Nanobody substitutions against a Ureaplasma parvum THUMP domain

A largely helical surface that mixes nonpolar side chains with charged and amide groups poses a chemical problem: a binder must cover the greasy parts without leaving the polar ones cut off from water and unpaired. This site lies on the THUMP domain of a probable tRNA sulfurtransferase from Ureaplasma parvum serovar 3, and the binder is a nanobody. All structures and binding effects described here are computed, not measured.

Target sequence: KQIIDDLKEVYGIAFICIAYQVDKELSEIQLACKEFINDYEQTFKIEARRSDKSFKYNSMEIKQMCAAYLLQNSPLLKVDVHRPQLLINIEIKYDCAIVYGHK

Starting nanobody: EVQLVESGGGVVQPGGSLRLSCAASGFSISGFIMYWYRQAAGIERELIASITPRGRAHYVDSVKGRFTISRDNSENTMYLQMNSLRAEDTGLYYCAAFYYTDYGSAIYWGQGTLVTVSS

Numbering is sequential along each chain and follows no antibody scheme. Each step alters the best design so far, called the template, and is judged against it.

In the F98W variant, altered in CDR3, predicted recognition of the target is poorer. Tryptophan enlarges the aromatic ring, but neither the starting design nor the variant can be placed reliably on the target, so contacts offer no explanation.

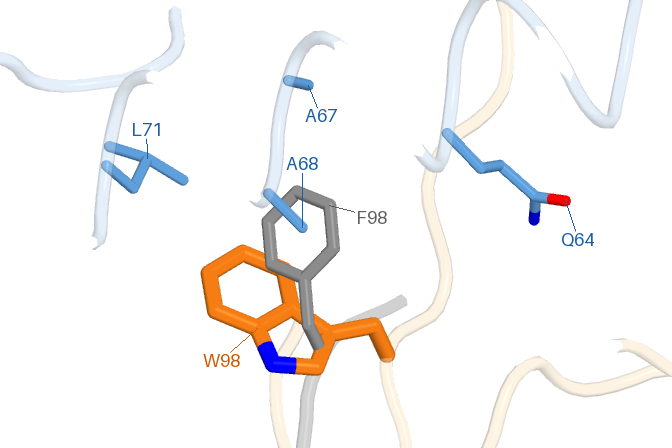
F98W is shown near target Q64, A67, A68 and L71, with the old side chain gray, the new one orange and target residues blue. Throughout, dashed lines are the polar contacts of just the one model drawn; only those that persist from model to model count as bonds in the text.

With S105I+I107M in CDR3, the complex is expected to form less readily. A small hydroxyl side chain becomes hydrophobic and a branched one becomes flexible, but the binding geometry remains too uncertain to suggest a cause.

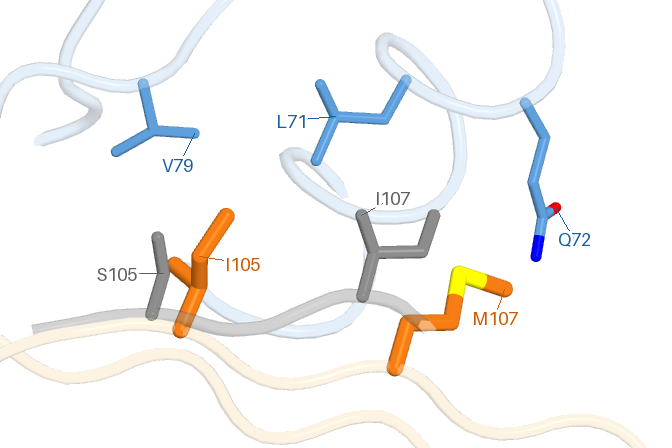
S105I+I107M is shown with target L71, Q72 and V79.

Modelled binding under F98Y+I107L is impaired. These CDR3 substitutions add a ring hydroxyl and move an aliphatic branch, again without yielding an interface that can be interpreted.

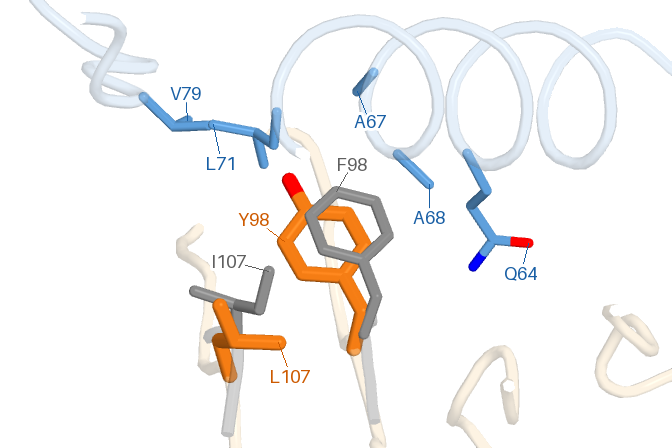
F98Y+I107L is shown with target Q64, A67, A68, L71 and V79.

The F98Y+Y103I variant is predicted to bind more weakly than the template. Its position on the target is also unresolved. Both variants containing Y98 fare worse, but each has a second substitution, here the removal of a CDR3 aromatic ring, so tyrosine cannot be singled out.

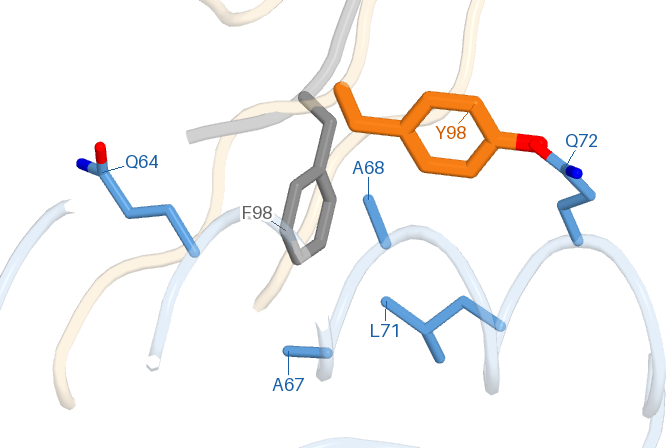
F98Y is shown with target Q64, A67, A68, L71 and Q72.

In the I107R variant, computed recognition is better, and it becomes the template. The nanobody now takes a definite position, with R107 of CDR3 grazing target L71 and Q72. Arginine plausibly suits an interface edge, where its aliphatic stem can lie near leucine while its charge stays in water.

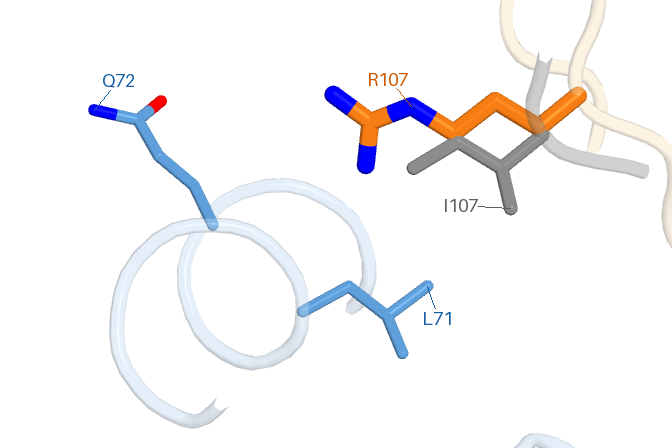
I107R is shown with target L71 and Q72.

If the binder takes on I33Q+G104F, the complex is predicted to form far less readily. In the template, I33 of CDR1 rests against target Q64 and M65, and G104 of CDR3 just reaches target V81. The variant loses its defined placement. Glutamine may spoil nonpolar packing, or phenylalanine may not fit where the loop has glycine.

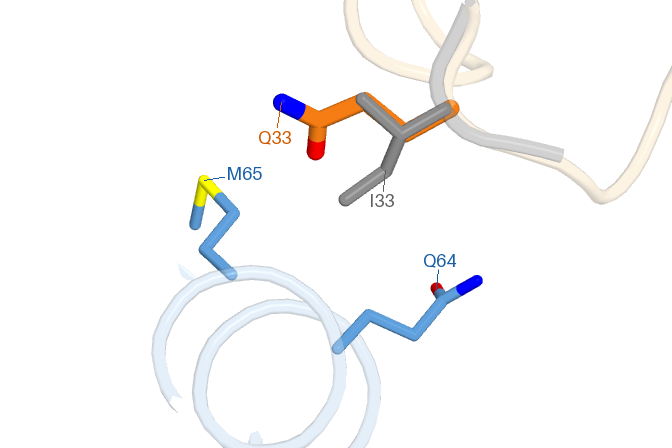
I33Q, laid onto the earlier design's pose, is shown with target Q64 and M65.

Predicted binding under Y103F is impaired. Y103 of CDR3 only brushes target V81 and H82, yet without its hydroxyl the nanobody's placement becomes uncertain. Such light contacts do not explain the loss.

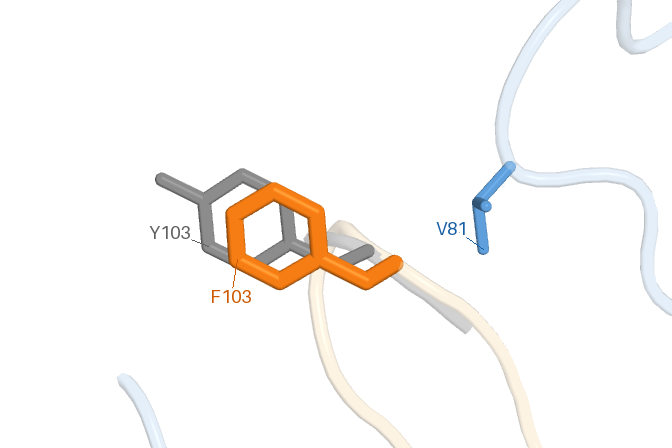
Y103F is shown with target V81.

The G31E+Y35R variant is expected to bind much more weakly than the template. In CDR1, the G31 backbone hydrogen-bonds to target Q64 and Y35 lies at the edge of target A68, whereas the variant has no dependable geometry. Either new charge could be costly near this helix, as could the loss of glycine's backbone freedom.

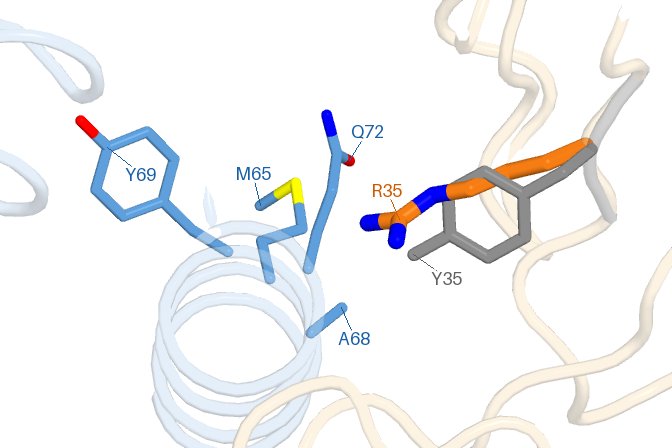
Y35R, laid onto the earlier design's pose, is shown with target M65, A68, Y69 and Q72.

In the T52L+R56I variant, predicted recognition is far better, and both CDR2 substitutions enter the template. T52 meets only target M65, while L52 spans target Y57, E61 and M65. I56 keeps the packing against target K56 and Y57 but gives up the arginine's salt bridge to E61 and hydrogen bond to the K56 backbone. Binder R54 now bonds to that backbone, binder H58 settles against target Y57, and framework Y37 gains a hydrogen bond to target Q72. Broader nonpolar coverage seems to seat the nanobody better, although neither substitution can be credited alone.

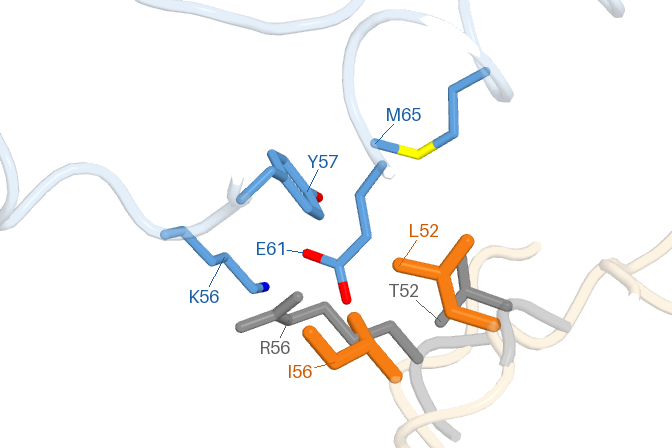
T52L+R56I is shown with target K56, Y57, E61 and M65.

With F98V+S105R, the modelled complex forms far less readily. In the template, F98 lies across target Q64, A67, A68 and L71, and S105 sits against target V79. The variant cannot be positioned with confidence. Valine is probably too short to cover the shallow alanine patch, and arginine may crowd the space that serine occupies.

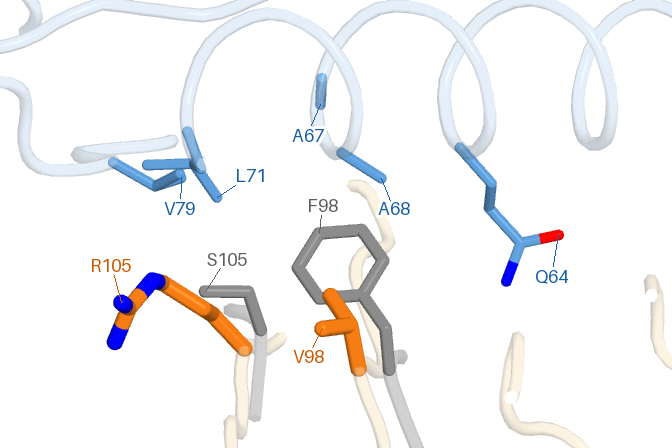
F98V+S105R is shown with target Q64, A67, A68, L71 and V79.

Computed binding under D102S+S105N is severely impaired. D102 of CDR3 forms a salt bridge with target K63, despite lying near the like charge of target E47. S102 offers K63 only a hydrogen bond, while N105 retains the contact with target V79. Losing the charge pair probably contributes, though it may not account for so large a drop.

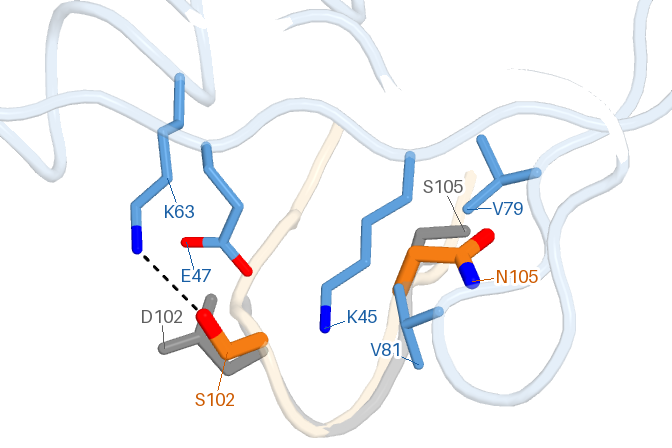
D102S+S105N is shown with target K45, E47, K63, V79 and V81.

The F98T+R107M variant is predicted to show weaker binding than the template. Of the helical patch under F98, threonine reaches only target A68. M107 lies more firmly against target L71 than arginine does, but any benefit appears insufficient to replace the ring.

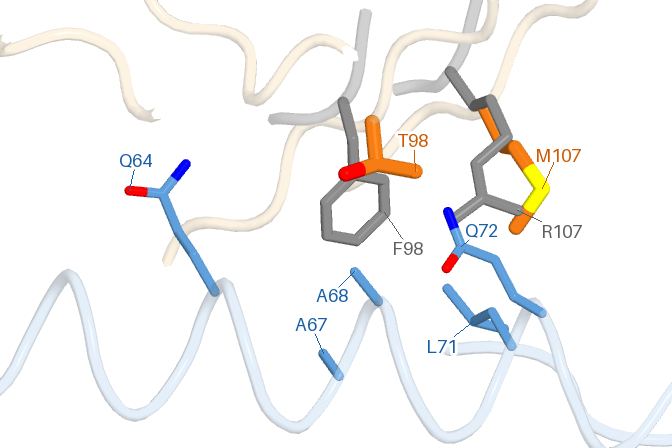
F98T+R107M is shown with target Q64, A67, A68, L71 and Q72.

In the D102Q+R107K variant, modelled recognition is poorer. Neutral Q102 loses the salt bridge to target K63 and merely skims target V81. K107 keeps the positive charge and a faint contact with target Q72, but leaves L71. The missing bridge is a likely cause, though the two effects are not separated.

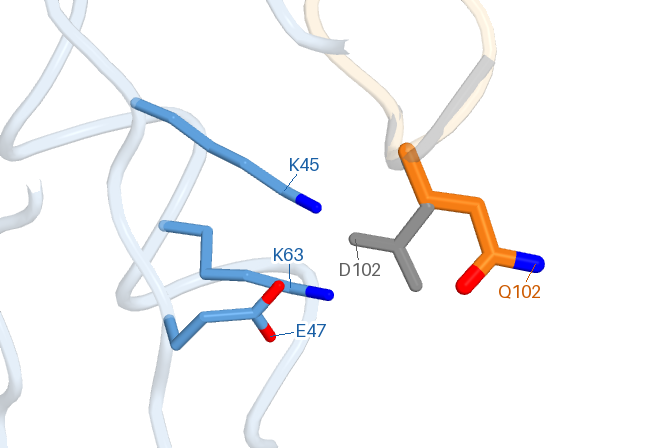
D102Q is shown with target K45, E47 and K63.

If the binder carries H58D+D102E, the complex is expected to form less readily. H58 of CDR2 both packs against and hydrogen-bonds to target Y57, whereas D58 makes no lasting contact. E102 remains acidic but trades target K63 for glancing contacts with V81 and H82, suggesting that the bridge depends on side-chain length as well as charge.

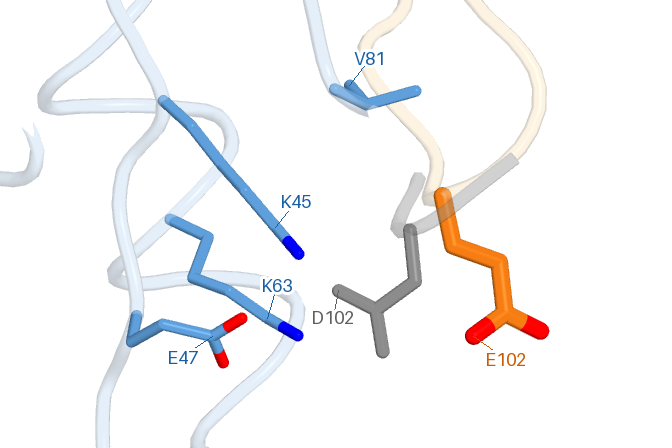
D102E is shown with target K45, E47, K63 and V81.

Predicted binding under Y35F+T101N is improved, and both substitutions join the template. In CDR1, F35 keeps a light contact with target A68 and drops the one with Q72. In CDR3, T101 only grazes target M60 and V81, while N101 packs against M60. The gain could come from that closer fit, from shedding a hydroxyl that makes no bond to the target, or from both.

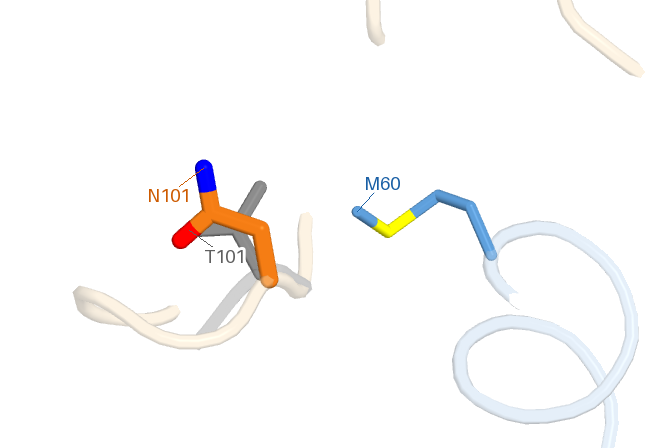
T101N is shown with target M60.

The Y103W variant is expected to bind on par with the template, which keeps tyrosine. Both rings make the same marginal contacts with target V81 and H82, so there seems to be room for extra bulk but no reward for it. Unlike phenylalanine, both carry a polar group, which may matter at this edge.

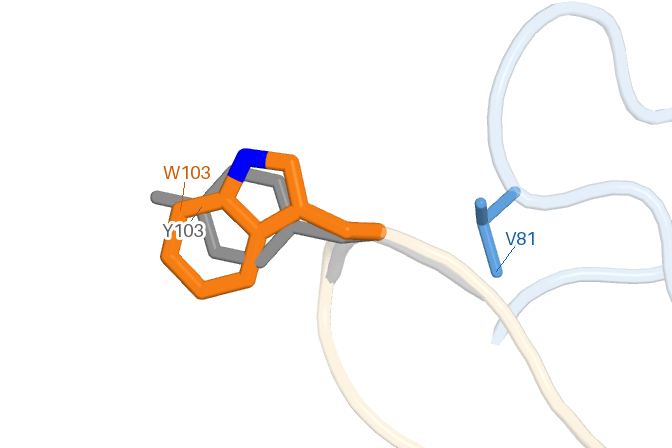
Y103W is shown with target V81.

In the D102Y variant, predicted recognition is poorer. The salt bridge to target K63 gives way to a slight touch on target V81, and the binder's G31 backbone loses its hydrogen bond to target Q64. This lone substitution supports the inference that aspartate gains more from K63 than it pays for being near target E47.

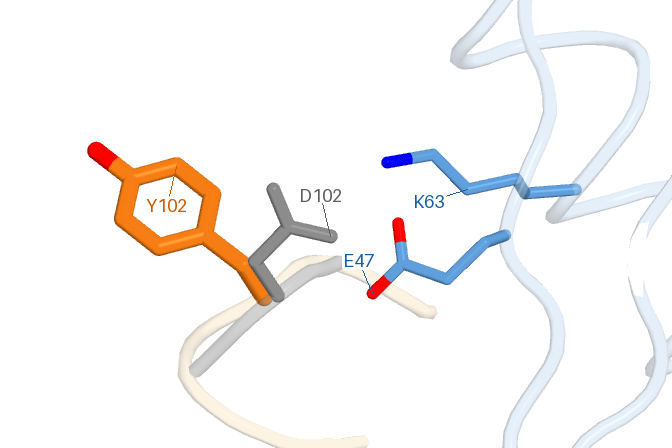
D102Y is shown with target E47 and K63.

With L52K+Y103H, the complex is predicted to form far less readily. H103 keeps the light contacts with target V81 and H82, but K52 holds only target M65, losing Y57 and E61. The rest of CDR2 loosens too: R54 loses its bond to the target K56 backbone, I56 its packing on target Y57, and H58 its bond to that tyrosine. The pattern points to a charge disrupting the leucine's snug position, although histidine may contribute.

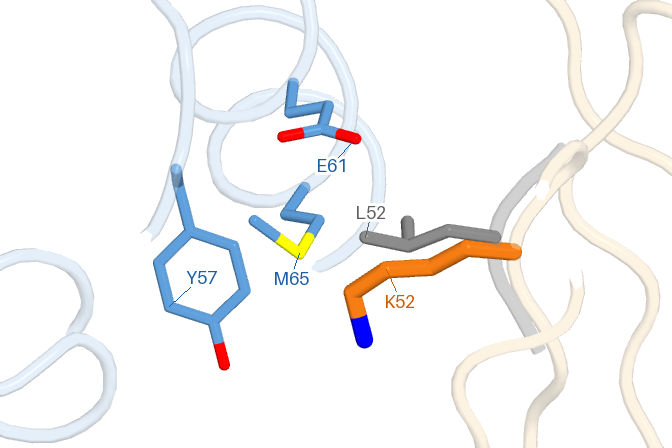
L52K is shown with target Y57, E61 and M65.

The best design overall carries Y35F+T52L+R56I+T101N+I107R. It is predicted to bind far better than the start, and its interface is modelled with confidence.

Final sequence: EVQLVESGGGVVQPGGSLRLSCAASGFSISGFIMFWYRQAAGIERELIASILPRGIAHYVDSVKGRFTISRDNSENTMYLQMNSLRAEDTGLYYCAAFYYNDYGSARYWGQGTLVTVSS

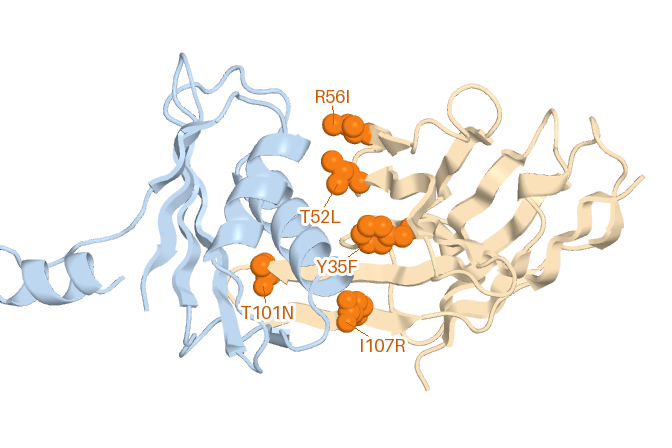
The whole final complex is shown with the target pale blue, the binder pale orange and the side chains that differ from the start as orange spheres.

The predictions favor a binder that covers the target's helix with nonpolar side chains and surrounds them with well-placed polar contacts. At the center, binder F98 covers target Q64, A67, A68 and L71, and binder I33 meets Q64 and M65. Binder Y100, never varied, reaches from that helix to target V79 and V81 and hydrogen-bonds to the target I46 backbone. In CDR2, the favored pairing is aliphatic L52 and I56, which gather with H58 around target Y57 while R54 forms a salt bridge with target E61.

Around that core, the models prefer aspartate at binder position 102 for target K63, arginine at 107 beside target L71, F35 together with N101, and tyrosine or tryptophan at 103. Binder G31 and Y37 supply hydrogen bonds to target Q64 and Q72, respectively. The predictions argue against replacing F98 or D102, or putting phenylalanine at 103. On the less specific evidence of paired substitutions, they also disfavor new charges at 31, 35, 52 and 58, a polar residue at 33, and larger side chains at 104 and 105.